Researcher: The target is a bacterial DUF2442 domain-containing protein, with this sequence: MVAWKVESLRPLPGYRLEVTFADGLRGIVDLSDVPHVGVFASWADPAYFERVTVNPVTKTACWPNGEDVAPDAMYDEVKQRQASAA

The starting design is a 93-residue minibinder: MSLEEVAKKIERAIELAERIRESPSEEDKKELLSLAEAVYFAKLAMGLPNGQAKSAGSIAERIKKSPNPDPDEIDYLILVLKLDLAMVKELMQ

Folding the sequences together gives this model.
Amino acid sequence: MVAWKVESLRPLPGYRLEVTFADGLRGIVDLSDVPHVGVFASWADPAYFERVTVNPVTKTACWPNGEDVAPDAMYDEVKQRQASAA
Amino acid sequence: MSLEEVAKKIERAIELAERIRESPSEEDKKELLSLAEAVYFAKLAMGLPNGQAKSAGSIAERIKKSPNPDPDEIDYLILVLKLDLAMVKELMQ
């Protein structure tokens, strides 16, 4: 089982996501450092960022224009944050 | 780099991922990562829609760091690579 498949997600203010992964890990991913250029140009509109969904095939966070975020990188970010907070 | 060259690189990456699944080697892992990164940068330079843009390189790096990569993670990488290959082949027609 791939632990970092996304089960559910919720957009938060400030280009952040609350993500729950296939193994039950839940936490905050901060995407505010992503430049709004190239494939992410539509993120310049914060309302567009809120239209994120789980891709039913790849189980990634994806947006209407087809862009996604690497799910294993999001998983590692959440694990790192929880380890540091402990 | 042409679409044909990108397709060949993706096909080689799939072959390497399948080989690593059966018998991991550091040489194969290094080549897989290099191919995944080359494909990502080629698609970016060509202005292609690239929803899987970071996933292949990120996963290939993860596989390289592991002496015994998780076969489920390898299978996920193969899925991503096959989606990219299908898109590239459609563009070649």

What is the site like?

Modeller: It consists mostly of loops, including the target's N-terminus, with a little strand and helix, and it mixes hydrophobic and polar side chains. The starting design has no reliably predicted position on it. All structures and binding effects here are computed, not measured.

Researcher: Each trial changes the parent sequence, meaning the best binder so far. Would Ser58Ala in helix 3 with Glu73Phe in helix 4 be a gain or a loss for binding?

Modeller: A predicted loss. Both changes add hydrophobic character, but the variant cannot be placed reliably either, so contacts offer no explanation.

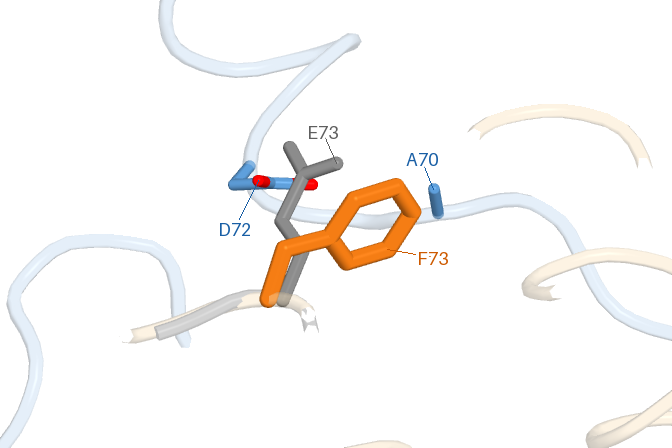
Glu73Phe near target Ala70 and Asp72, with the old binder overlaid on the new pose, the old side chain gray, the new one orange and target residues blue. Dashes in these pictures mark polar contacts in a single prediction; only those that persist from model to model count as bonds in the text.

Researcher: Tell me whether the binder gains or loses affinity with Asp72Tyr and Leu83Phe, both in helix 4.

Modeller: It loses predicted affinity. With these two aromatic rings added, its position on the target remains uncertain.

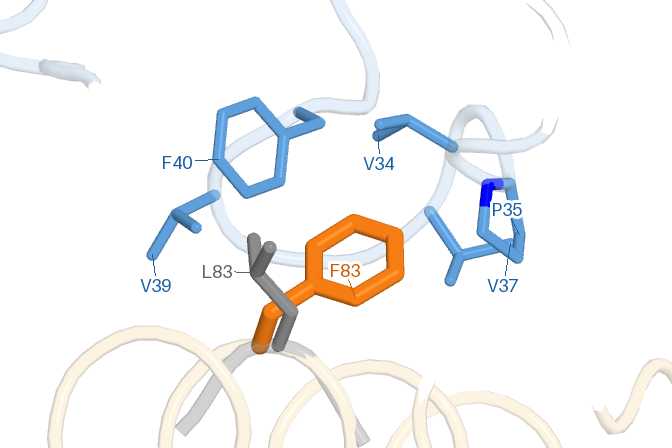
Leu83Phe near target Val34, Pro35, Val37, Val39 and Phe40, with the old binder overlaid on the new pose.

Researcher: Does Leu48Phe in a loop, with Glu73Pro in helix 4, make the association less stable?

Modeller: Yes, it is predicted to be less stable, and there are still no dependable contacts. Proline can disrupt a helix, but either change could be responsible.

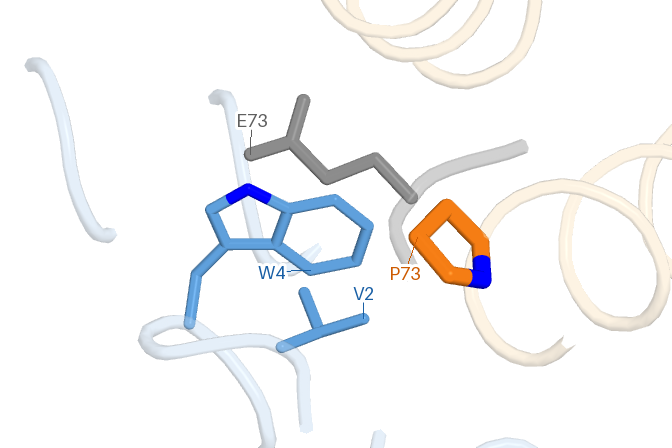
Glu73Pro beside target Val2 and Trp4.

Researcher: I'm thinking about Ser25Asn in a loop and Lys54Phe in helix 3. Worth it?

Modeller: Probably, yes. A gain in binding is predicted, and the complex now has a credible arrangement. Binder Phe54 rests against target Phe40 and Ala70, while Asn25 makes no lasting contact. A ring plausibly suits that nonpolar patch better than charged lysine, though the changes are not tested separately. Both enter the parent sequence.

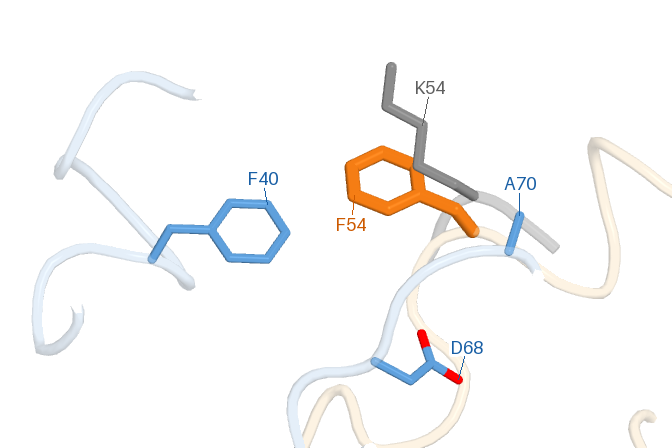
Lys54Phe with target Phe40, Asp68 and Ala70.

Researcher: Binder Lys43, in helix 2, has no regular partner on the target, while Glu73 lies against target Trp4 and hydrogen-bonds to it. What's the binding outcome of Lys43Met with Glu73Tyr?

Modeller: A large predicted improvement, and both are carried forward. Met43 stays out of steady contact, but Tyr73 packs against target Val2 and Trp4 and hydrogen-bonds to the backbone of Ala3. The binder also shifts: its Pro49 meets target Val39 and Gly66, its Gly51 backbone bonds to target Asp68, and its Arg62 loses a salt bridge to target Asp76. Tyrosine's combination of ring and hydroxyl may suit the target's N-terminus, although Met43 could also contribute.

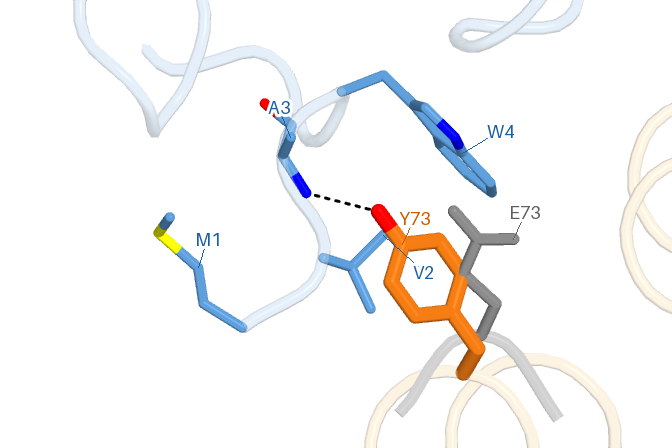
Glu73Tyr beside target Met1, Val2, Ala3 and Trp4.

Researcher: What's the binding verdict on Tyr73Met with Leu83Asn? The tyrosine has those N-terminal contacts, and the leucine only grazes target Val57 and Thr58.

Modeller: Unfavorable: weaker predicted binding. Met73 keeps target Trp4 but gives up Val2 and the Ala3 hydrogen bond. Asn83 settles against target Thr58, while binder Phe54 loses contact with target Asp72. Methionine probably replaces only part of what tyrosine does.

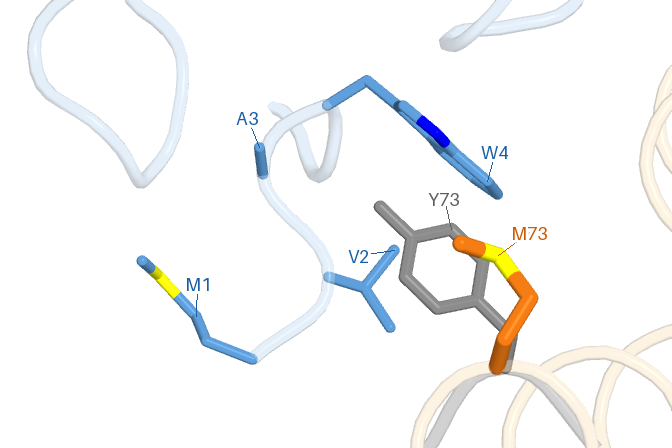
Tyr73Met beside target Met1, Val2, Ala3 and Trp4.

Researcher: The binder's loop residue Pro49 contacts target Val39 and Gly66, and its Phe54 now covers target Ala70, Asp72 and Ala73. Would Pro49Ala with Phe54Glu be a gain or a loss?

Modeller: A large predicted loss, leaving no trustworthy placement. Glutamate would put a negative charge near target Asp72, and alanine may loosen the loop. Either could matter.

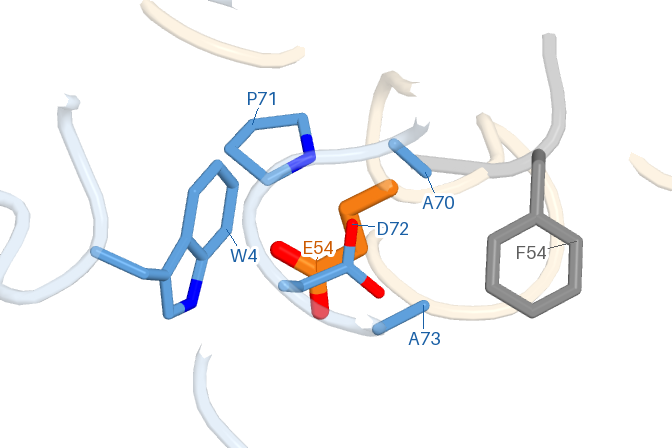
Phe54Glu overlaid on the parent pose, near target Trp4, Ala70, Asp72 and Ala73.

Researcher: In that binder loop, Leu48 brushes target Val39, and Asn50 just reaches target Asp68. Tell me whether Leu48Tyr with Asn50Glu gains or loses affinity.

Modeller: It loses a great deal of predicted affinity, and its position becomes uncertain. Repulsion between Glu50 and target Asp68 is one possible cause, and the extra bulk of Tyr48 is another.

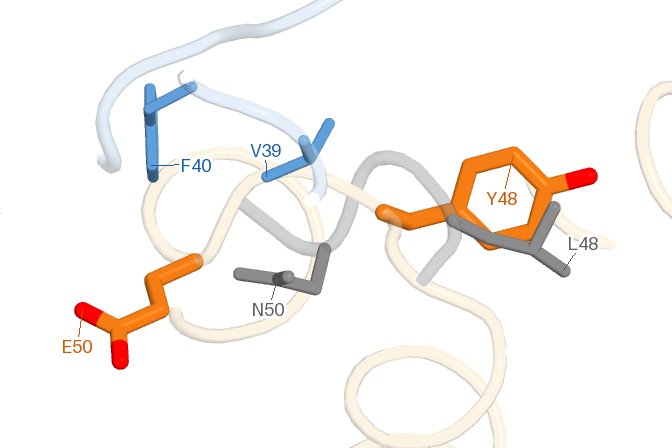
Asn50Glu and Leu48Tyr overlaid on the parent pose, near target Val39 and Phe40.

Researcher: Binder Ser55, in helix 3, hydrogen-bonds to target Asp72. Does Ser55Trp alone make the association less stable?

Modeller: Yes, far less stable in the prediction, with no well-defined complex. This single change shows that the position matters. Tryptophan removes the hydroxyl and probably cannot fit where the small serine approaches the target.

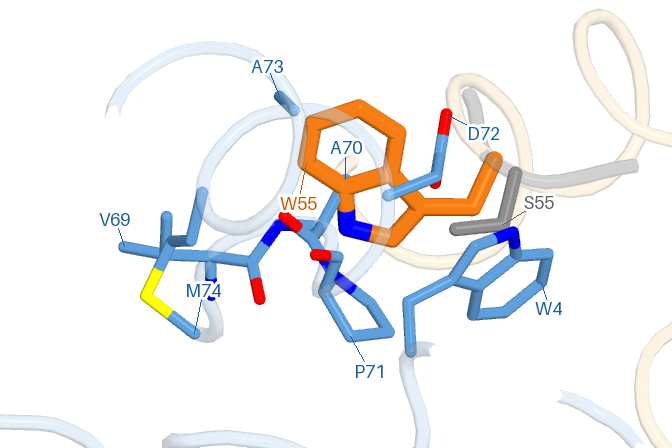
Ser55Trp overlaid on the parent pose, near target Trp4 and Val69 through Met74.

Researcher: Binder Gly51, in helix 3, bonds through its backbone to target Asp68, and Leu83 skims target Val57 and Thr58. Is Gly51Asn with Leu83Gln worth it?

Modeller: Probably not; binding is predicted to fall sharply, and the binder has no clear placement. Having no side chain may let glycine bring its backbone close to the aspartate. Making position 83 polar could also hurt.

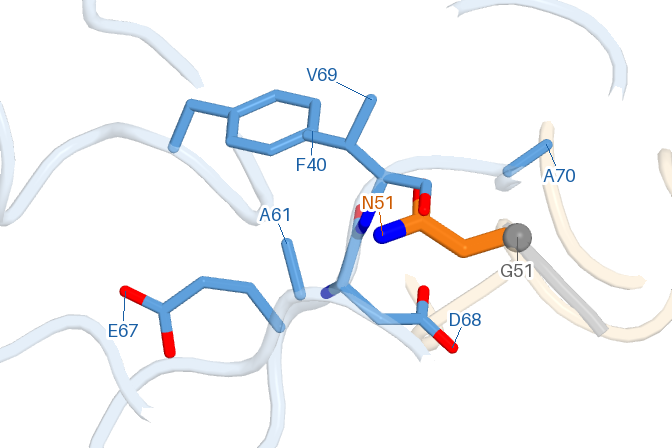
Gly51Asn overlaid on the parent pose, near target Phe40, Ala61 and Glu67 through Ala70.

Researcher: What's the binding outcome of Pro49Lys with Phe54Tyr? These replace the proline against target Val39 and Gly66 and the ring over target Ala70, Asp72 and Ala73.

Modeller: A large predicted reduction, with no dependable contacts to inspect. Tyrosine's hydroxyl may be poorly accommodated, but both variants that alter Pro49 fare badly, so losing the rigid proline could be enough.

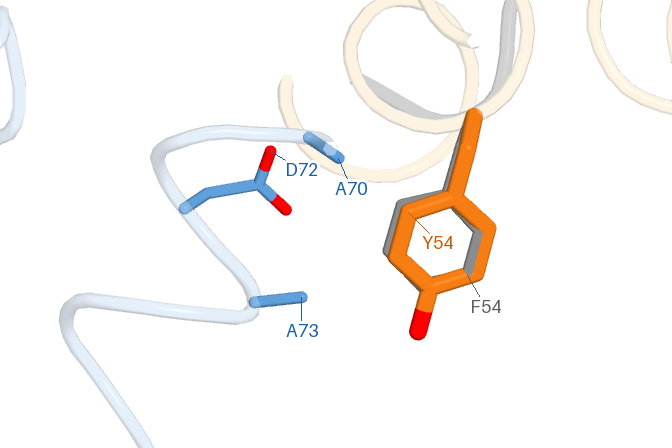
Phe54Tyr overlaid on the parent pose, near target Ala70, Asp72 and Ala73.

Researcher: In helix 3, binder Ser55 bonds to target Asp72, while Arg62 has only marginal contact with target Trp4. What's the verdict on Ser55Leu with Arg62Val?

Modeller: Unfavorable: much weaker predicted binding and an unresolved arrangement. Like tryptophan, leucine is larger than serine and lacks its hydroxyl, which suggests the same problem. Valine's low helix propensity may add to it.

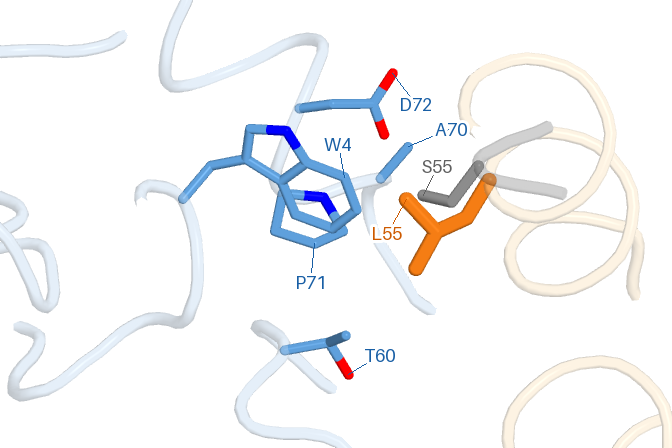
Ser55Leu overlaid on the parent pose, near target Trp4, Thr60 and Ala70 through Asp72.

Researcher: Binder Asp70 sits in a loop and lightly touches target Met1. Would Asp70Met be a gain or a loss?

Modeller: A large predicted loss, and the binder can no longer be placed with confidence. So slight a contact does not explain that. Aspartate may stabilize the start of helix 4, but that is conjecture.

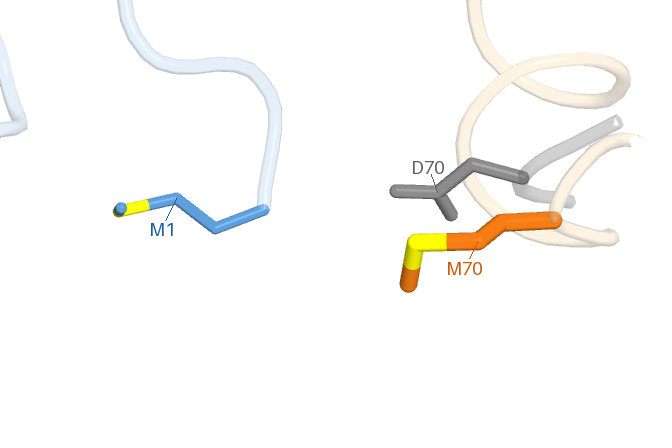
Asp70Met overlaid on the parent pose, near target Met1.

Researcher: Binder Glu37, in helix 2, makes no persistent target contact. Tell me whether Glu37Ser gains or loses affinity.

Modeller: It gains predicted affinity and joins the parent sequence. Ser37 has no regular target partner either, and binder Pro49 loses its contact with target Gly66, so the contacts leave the gain unexplained.

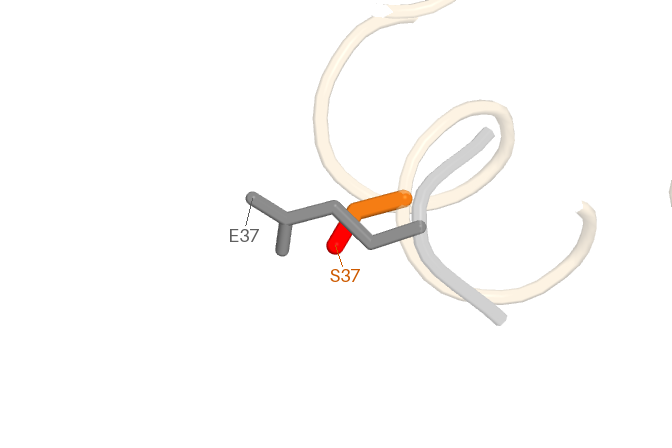
Glu37Ser, with no target residue close enough to be drawn.

Researcher: Binder Gly47, in the loop before helix 3, grazes target Val39. Does Gly47Asp make the association less stable?

Modeller: Yes, it is predicted to be much less stable, with no convincing placement. The loop may need a backbone shape that favors glycine, or a charge may be unwelcome beside the nonpolar valine.

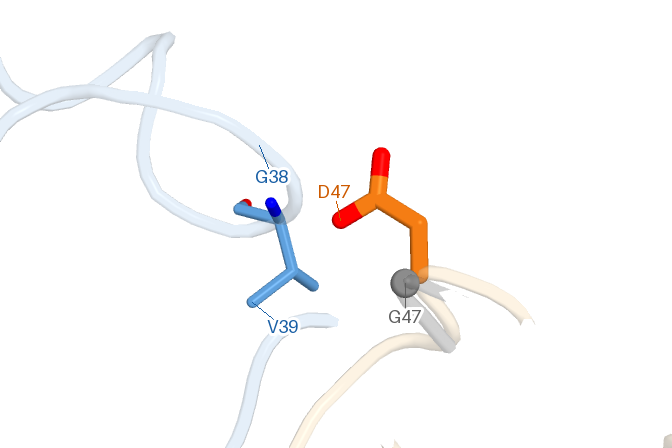
Gly47Asp overlaid on the parent pose, near target Gly38 and Val39.

Researcher: Binder Phe54 still covers target Ala70, Asp72 and Ala73, and Tyr73 engages target Val2, Ala3 and Trp4. Is Phe54Met with Tyr73Leu worth it?

Modeller: Probably not; binding is predicted to fall steeply. Met54 retains only target Ala70, and Leu73 only target Trp4. Elsewhere, binder Pro49 regains target Gly66, Arg62 leans on target Trp4, and Tyr76 trades target Trp4 for Val2. These adjustments apparently cannot replace the broad contacts of the rings, though the cost of each change is not separable.

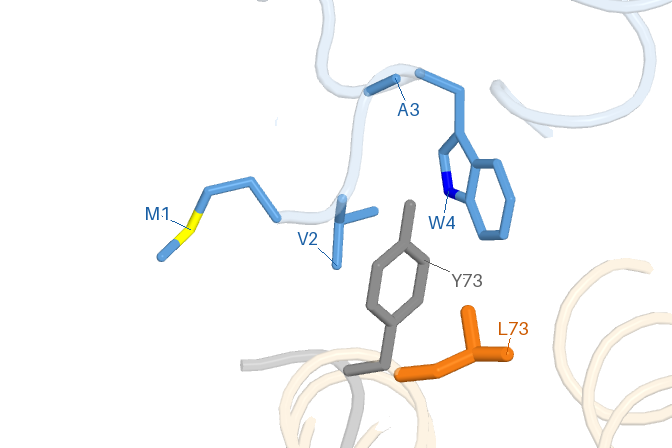
Tyr73Leu beside target Met1, Val2, Ala3 and Trp4.

Researcher: Binder Met46, in helix 2, has no sustained contact with the target. What's the binding outcome of Met46Arg?

Modeller: A predicted improvement, so it enters the parent sequence. Arg46 forms no steady contact itself, but binder Pro49 again packs against target Gly66. An indirect effect on the loop is possible, as is long-range attraction to the target's acidic residues.

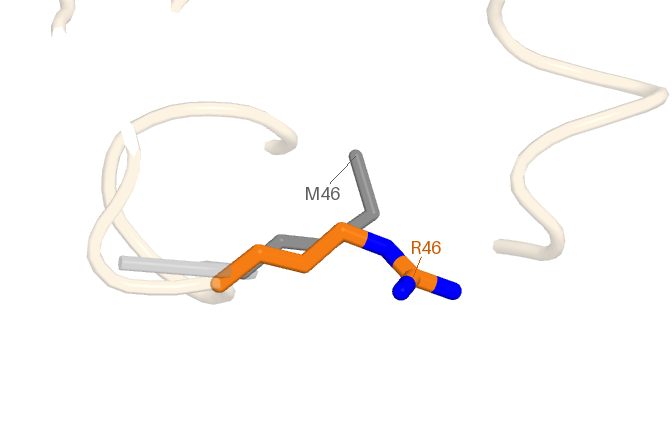
Met46Arg, with no target residue close enough to be drawn.

Researcher: In helix 3, binder Gln52 hydrogen-bonds through its backbone to target Asp68, and Ser55 bonds to target Asp72. What's the verdict on Gln52His with Ser55Tyr?

Modeller: Unfavorable: far weaker predicted binding, without a reliable arrangement. Histidine could in principle keep a backbone bond, so crowding at position 55 seems the likelier cause. That fits the tryptophan and leucine variants without clearing His52.

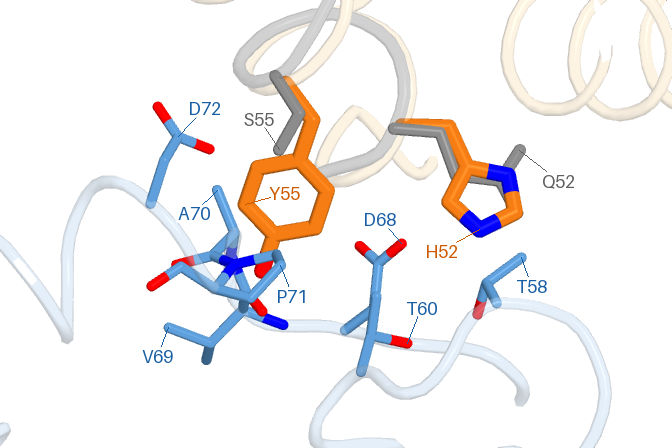
Ser55Tyr and Gln52His overlaid on the parent pose, near target Thr58, Thr60 and Asp68 through Asp72.

Researcher: Which design is best overall?

Modeller: The one carrying Ser25Asn, Glu37Ser, Lys43Met, Met46Arg, Lys54Phe and Glu73Tyr. It is predicted to bind far better than the start, with a confidently modelled interface.

Its sequence is: MSLEEVAKKIERAIELAERIRESPNEEDKKELLSLASAVYFAMLARGLPNGQAFSAGSIAERIKKSPNPDPDYIDYLILVLKLDLAMVKELMQ

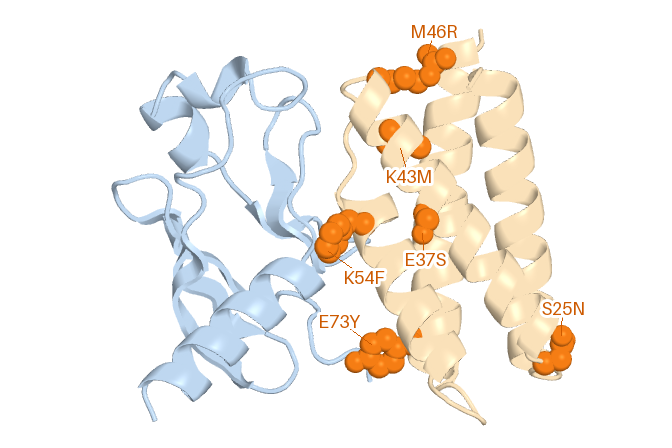
The whole final complex, with the target pale blue, the binder pale orange and side chains that differ from the start as orange spheres.

Researcher: What does this target want from a binder?

Modeller: The predictions favor two aromatic anchors: phenylalanine at binder position 54, over target Ala70, Asp72 and Ala73, and tyrosine at 73, against target Val2 and Trp4 with a hydrogen bond to the Ala3 backbone.

They also favor closely fitting hydrogen-bond donors for the target's aspartates. The backbones of binder Gly51 and Gln52 serve target Asp68, while the small hydroxyl side chains of binder Ser55 and Ser58 serve target Asp72.

Packing surrounds these contacts. Binder Pro49 meets target Val39 and Gly66, Ile59 meets target Trp4, and Leu79 meets target Val57. Binder Tyr76 spans target Trp4, Lys5 and Thr58, bonding to the Thr58 backbone, and binder Asp72 lies against target Met1 and bonds to its backbone. Away from direct contact, serine at 37 and arginine at 46 are preferred, for uncertain reasons.

The predictions argue against bulk at binder position 55, aspartate at 47 and methionine at 70. On the less direct evidence of paired changes, they also discourage exchanging the aromatic anchors for aliphatic side chains or disturbing the binder's stretch from Leu48 to Gly51.